Biochemist: The target is a DUF1127 domain-containing protein from Alphaproteobacteria: MATSIDTRRSAAAVLGEDLSAAVYAAMQRIANYRTYRRTVNELSQLSTHDLADLGLHRSEILRVAHETVYGHRS

The starting binder is a nanobody: DVQLVESGGGLVQPGGSLRLSCAASGFVNLILIMGWFRQAPGKEREFIGAILRIRGKTYYAVSEKGRFTISRDNSKNTLYLQMNSLRPEDTAVYYCAALGSLLIKRIPGGEADYWGQGTLVTVSS

Modelled complex:
């Protein structure tokens, strides 16, 4: 009963934390997409010489931008 | 948004070493470049170096003579500055900075989107 009481109070706090986490995750998804688009745009505007300085060919811009923001499996 | 918090500053003897940390939190996926600057009393803020998120490339604006090394722990979103063979002239407030753009060539002027509050390093005998 005592463990359940503390767990019940923690469950109410966890529910509030879950709602906040869901909002935060949605905001992170939006931020990720904006960062991806910016990365693609900025890499696309670089000269071939500048891309080579980063170790990139123009043909891999979309893939590298995606990997940078979302990781290898995204 | 993004928050940057530096730590590891303090008093150190000449010839000593110190490792600074910068923990990034919040929407860290906005960050494409992280770097270190310092500002000594009466001097302009000085770029030390930066690391890009793409391919982990590092840049050092000034020859460190091998004394300073920048690294990043991607799993912890933490930037490090290892400083060795410290001298009194290294006394300064050290700042962590982050940029949401890949335009590293524009950093010599010290432009960044996010700044930490700084950590004081004092090198004194």
């Amino acid at each position: 009963m005592a463990t359940s009481i503390d767990t019940r109070r923690s469950a109410a706090a966890v529910l509030g934390e879950d709602l906040s986490a869901a909002v935060y995750a949605a905001m992170q998804r939006i931020a990720n997409y904006r960062t991806y688009r910016r990365t693609v745009n900025e890499l696309s505007q670089l000269s071939t010489h500048d891309l080579a300085d980063l170790g990139l060919h123009r043909s891999e811009i979309l893939r590298v931008a995606h990997e940078t923001v979302y990781g290898h499996r995204s | 948004d993004v928050q940057l918090v530096e730590s590891g500053g303090g008093l150190v003897q000449p010839g000593g070493s110190l490792r600074l940390s910068c923990a990034a939190s919040g929407f860290v996926n906005l960050i494409l470049i992280m770097g270190w600057f310092r500002q000594a009393p009466g001097k302009e803020r000085e770029f030390i170096g930066a690391i890009l998120r793409i391919r982990g490339k590092t840049y050092y604006a000034v020859s460190e003579k091998g004394r300073f090394t920048i690294s990043r722990d991607n799993s912890k979103n933490t930037l490090y500055l290892q400083m060795n063979s410290l001298r009194p002239e290294d006394t300064a407030v050290y700042y962590c900075a982050a940029l949401g753009s890949l335009l590293i060539k524009r950093i010599p002027g010290g432009e960044a989107d996010y700044w930490g509050q700084g950590t004081l390093v004092t090198v004194s005998s």

Where do they meet, numbering each chain sequentially rather than by an antibody scheme?

Structural biologist: On a mostly helical surface. The binder's CDR1 lies along target residues Y24 to T35, CDR3 meets R38, E42 and L43, and CDR2 reaches the target loop around D53 to E60 and the helix bearing V64 and T68. These structures, and each change's effect on binding, are computed rather than measured.

Biochemist: How does the first round go, with G26->R and R53->L in the binder?

Structural biologist: It comes out behind the start in the prediction. Binder G26 had a backbone hydrogen bond to target Y24, while binder R53 lay against target T68 and bonded to its backbone. The variant cannot be placed reliably, so what replaces those contacts is unknown.

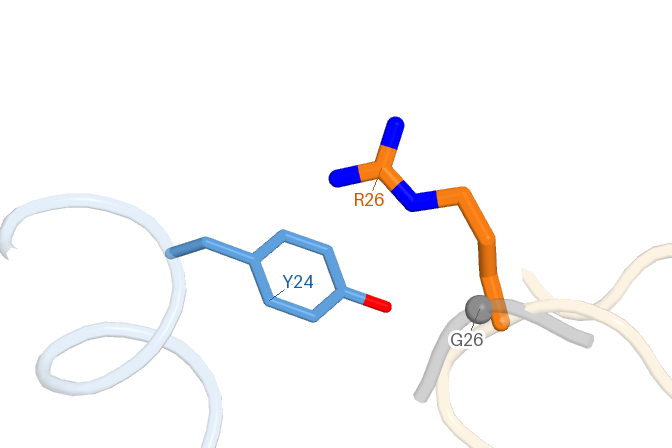
G26->R near target Y24, with the variant laid onto the earlier pose; old side chains are gray, new ones orange and target residues blue. Dashes in these pictures mark polar contacts in a single prediction; the description keeps to bonds found in a majority of the models.

Biochemist: What about K105->R and P108->I in CDR3?

Structural biologist: That pair is superior by the score and becomes the best design so far. Neither position holds a steady target contact before or after, but binder L102 gains packing against target T39. Replacing proline may let the loop settle differently, though the two changes cannot be separated.

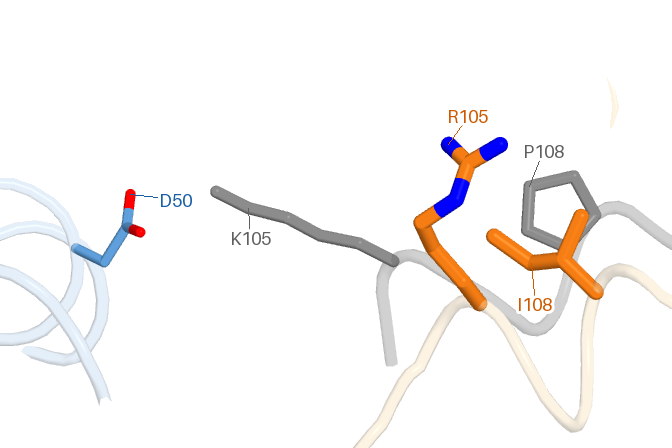
K105->R and P108->I, shown with target D50.

Biochemist: Carrying those forward, what do I54->Y and R55->W do?

Structural biologist: They come out far behind in the prediction. Binder I54 nestled against target L43, V64 and T68, and binder R55 hydrogen-bonded to the backbone of target G55. Two bulky aromatics may crowd that area, but there is no dependable model to confirm it.

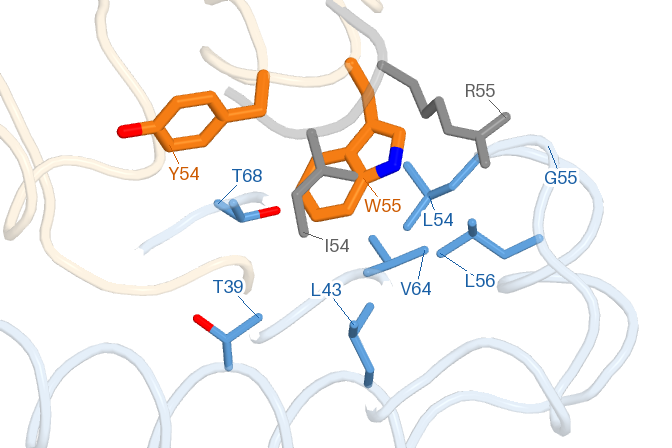
I54->Y and R55->W among target L43, G55, V64 and T68.

Biochemist: And F27->L with R55->Y?

Structural biologist: Far inferior by the score, with the binding arrangement unresolved. The ring of binder F27 covered target Y24, M27 and Q28, a stretch that leucine may fill less well. Tyrosine also replaces the arginine that bonded to the target loop, so either change could be responsible.

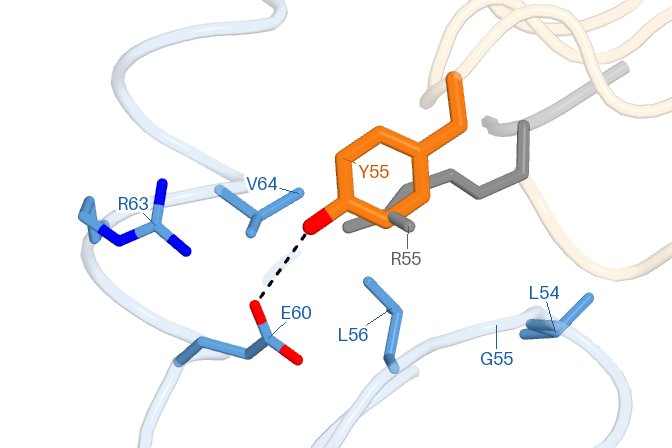
R55->Y beside target G55, E60 and R63.

Biochemist: Suppose R55->S, G100->D and L102->R come together?

Structural biologist: The prediction puts them far behind and settles on no clear placement. Binder G100 and L102 made backbone hydrogen bonds to target R38 and E42, respectively, and the leucine rested on target T39 and L43. A charge plausibly suits that patch poorly, although the other changes may contribute.

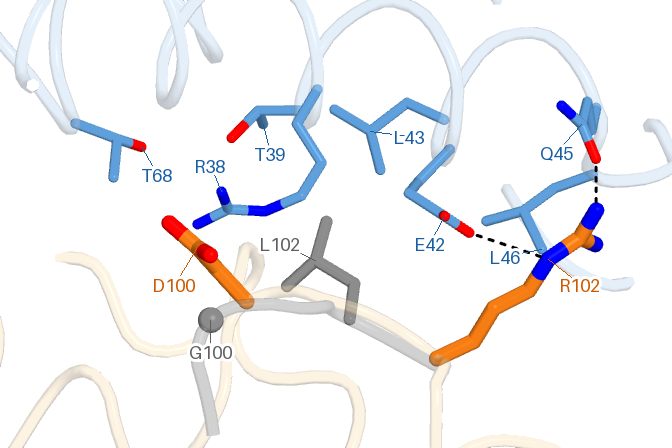
L102->R and G100->D with target R38, T39, E42 and L43.

Biochemist: How do N29->S and R53->Y fare?

Structural biologist: They are inferior by the score. In the best design so far, binder N29 bonds to the backbone of target V69; serine bonds to target Q28 and N32 instead. Binder Y53 only grazes target T68, losing arginine's hydrogen bond. Binder I54 gains target L56, while binder L30 leaves target A31. The new contacts apparently do not repay the losses.

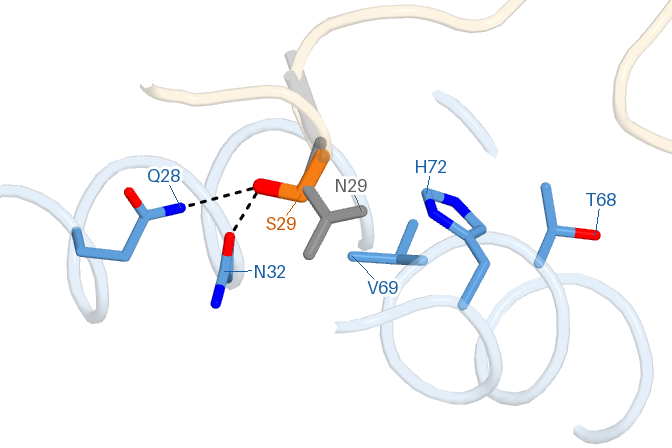
N29->S with target Q28, N32 and V69.

Biochemist: What happens with R53->S and S101->W?

Structural biologist: This round comes out far behind in the prediction. Binder S101 hydrogen-bonded to target E42, and tryptophan replaces its small hydroxyl with a large ring. Serine at binder position 53 may also be too short to reach target T68. Both are inferences, since the variant's position is uncertain.

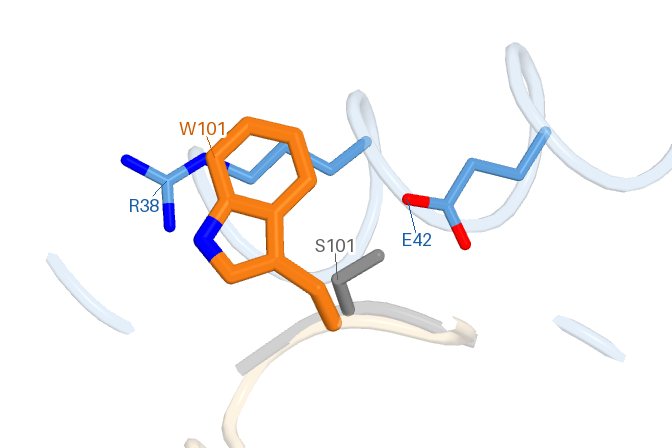
S101->W beside target R38 and E42.

Biochemist: And N29->L, R53->Q and I54->S?

Structural biologist: By the score they are far inferior, and no trustworthy complex emerges. The original residues bonded to the backbone of target V69 and T68 and covered target L43 and V64. Leucine's side chain cannot hydrogen-bond, and serine offers little nonpolar surface, so several contacts could suffer together.

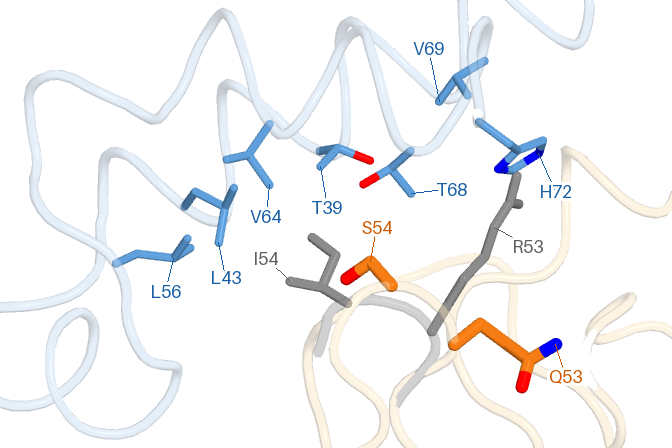
I54->S and R53->Q laid onto the earlier pose, near target L43, V64 and T68.

Biochemist: What of L30->S, R53->G and R55->G?

Structural biologist: They fall far behind in the prediction, without a reliable placement. Binder L30 touched target A31, and both arginines bonded to the target backbone. Two glycines remove those side chains and may loosen CDR2, but the serine's share cannot be told apart.

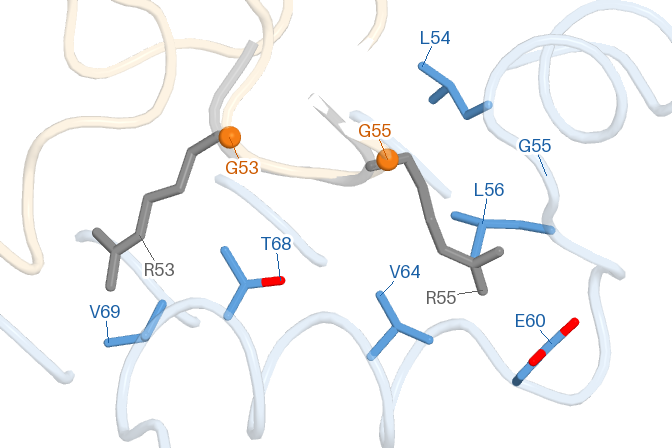
R53->G and R55->G with target G55, E60 and T68.

Biochemist: How about G26->Y, F27->Q and R53->L?

Structural biologist: That combination is far inferior by the score. Binder G26 only brushes target Y24 and Q28 in the best design so far, whereas binder F27 lies against both and M27. Losing that ring, or arginine's bond to target T68, may matter, though the new contacts cannot be read.

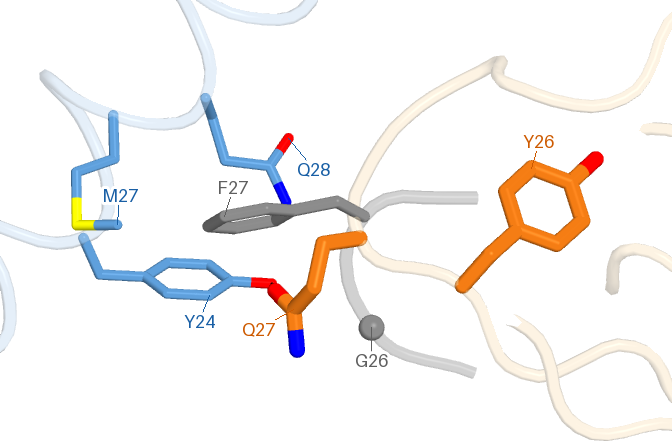
G26->Y and F27->Q near target Y24, M27 and Q28.

Biochemist: What do L32->V and I54->L give?

Structural biologist: A design that comes out behind in the prediction. Binder residue 32 trades target T35 for T68. At binder position 54, leucine keeps target V64 but loses L43 and T68. Both changes preserve hydrophobic character, which suggests that shape matters here too.

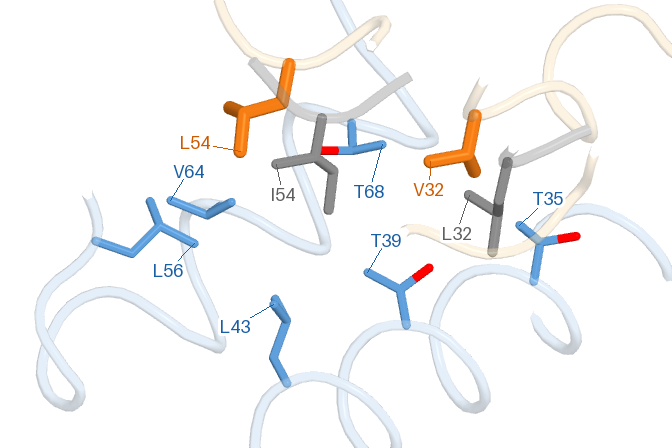
L32->V and I54->L among target T35, L43, V64 and T68.

Biochemist: And R55->G, G100->D and L103->R?

Structural biologist: Inferior by the score. Binder D100 keeps the backbone bond to target R38 and adds a salt bridge, while binder R103 pairs with target E42, which leucine had leaned on. However, binder S101 loses its bond to E42, binder L102 leaves target T39, and the new glycine merely skims target L54, without arginine's hydrogen bond. The salt bridges seem insufficient compensation.

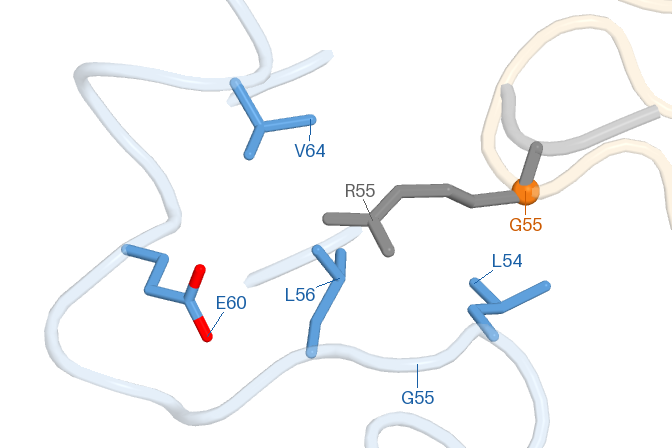
Binder R55->G beside target L54, G55 and L56.

Biochemist: Where do L30->V, S101->H and L102->R land?

Structural biologist: Far behind in the prediction, with no credible arrangement to inspect. They alter the binder's contacts with target A31, E42, T39 and L43. Both variants containing L102->R fare badly, consistent with a charge being unwelcome there, but neither isolates it.

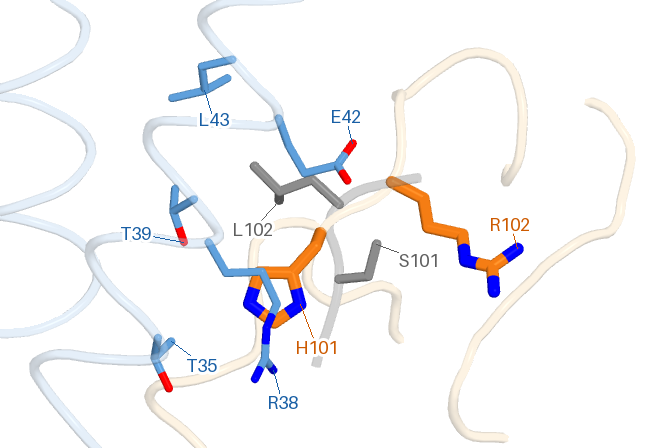
S101->H and L102->R with target T39, E42 and L43.

Biochemist: What about N29->Y and L30->I?

Structural biologist: The pair is far inferior by the score. Binder N29 bonded to the backbone of target V69, and binder L30 sat against target A31. Tyrosine may be too large for asparagine's place, but the modelled complex is too uncertain to explain the result.

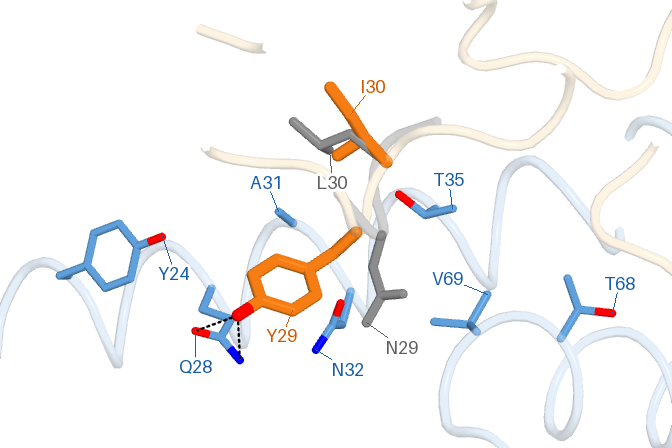
N29->Y and L30->I near target A31, N32 and V69.

Biochemist: And L30->S, L102->W and R105->K?

Structural biologist: They come out far ahead in the prediction, giving a new best design so far. Binder W102 retains leucine's packing with target T39 and L43 and its backbone bond to E42. It adds a hydrogen bond to T39 and reaches target L54, L56 and V64. Binder S30 gives up target A31 and just grazes T35, while binder position 105 still has no steady partner.

Elsewhere, binder L52, I54 and R55 gain packing with target L54, E67 and L56, respectively, while binder L32 and R53 lose theirs with target T35 and T68. A large indole filling a hydrophobic hollow is the likeliest explanation, although no variant tests it alone.

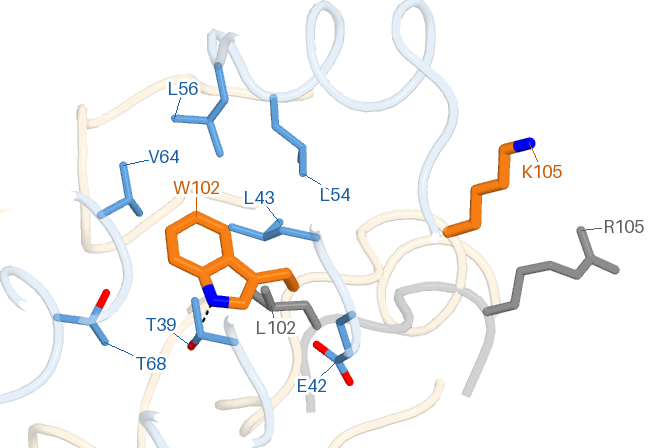
L102->W and R105->K, shown with target T39, L43, L54, L56 and V64.

Biochemist: Building on that, what do G26->I, G100->E and R106->E do?

Structural biologist: They are far inferior by the score. Binder R106 sat near the like charge of target R38, so glutamate might seem suitable, yet no convincing complex forms. Binder G100 bonded through backbone to R38, and binder G26 lightly touched target Y24. Larger side chains may disturb either glycine's surroundings.

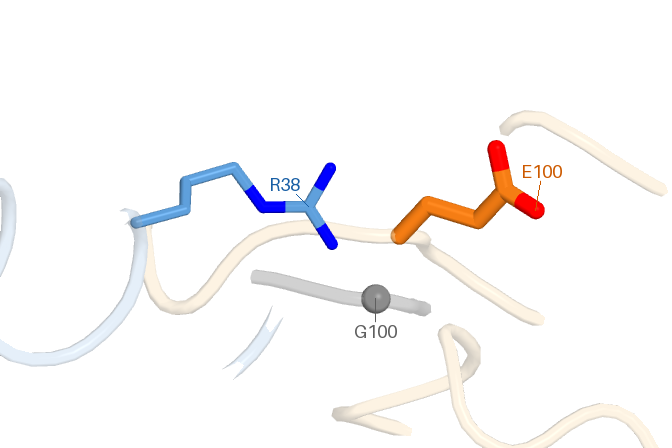
G100->E beside target R38.

Biochemist: Which design ranks best overall?

Structural biologist: The one carrying L30->S, L102->W and P108->I, with position 105 back to lysine. It comes out far ahead of the start in the prediction, with a moderately confident interface: DVQLVESGGGLVQPGGSLRLSCAASGFVNSILIMGWFRQAPGKEREFIGAILRIRGKTYYAVSEKGRFTISRDNSKNTLYLQMNSLRPEDTAVYYCAALGSWLIKRIIGGEADYWGQGTLVTVSS

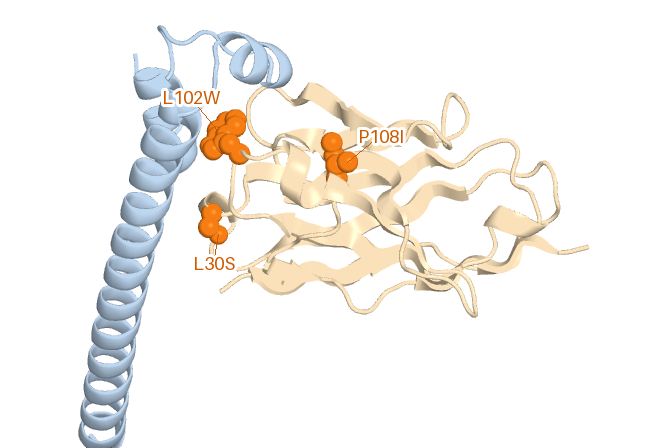
The final complex, with the target pale blue, the binder pale orange and side chains that differ from the start as orange spheres.

Biochemist: So what does this target want from a binder?

Structural biologist: The predictions favor hydrophobic packing edged with hydrogen bonds. In CDR3, that means tryptophan at 102 against target L43, L54, L56 and V64, with small G100 and S101 bonding to target R38 and E42. In CDR1, aromatic F27 covers the target helix from Y24 to A31, and polar N29 bonds to target N32 and the V69 backbone.

In CDR2, they favor branched I54 against target E67 and T68, with binder R53 bonding to the T68 backbone. Binder R55 pairs with target E60 and E67, and binder K57 and Y59 bond to the backbone of target D53.

They disfavor variants that replace the CDR2 arginines, F27 or I54, enlarge G26, G100 or S101, or put arginine at 102, and added salt bridges are no guarantee of improvement. Because every round combines changes, these cautions are firmer for the combinations than for any single residue.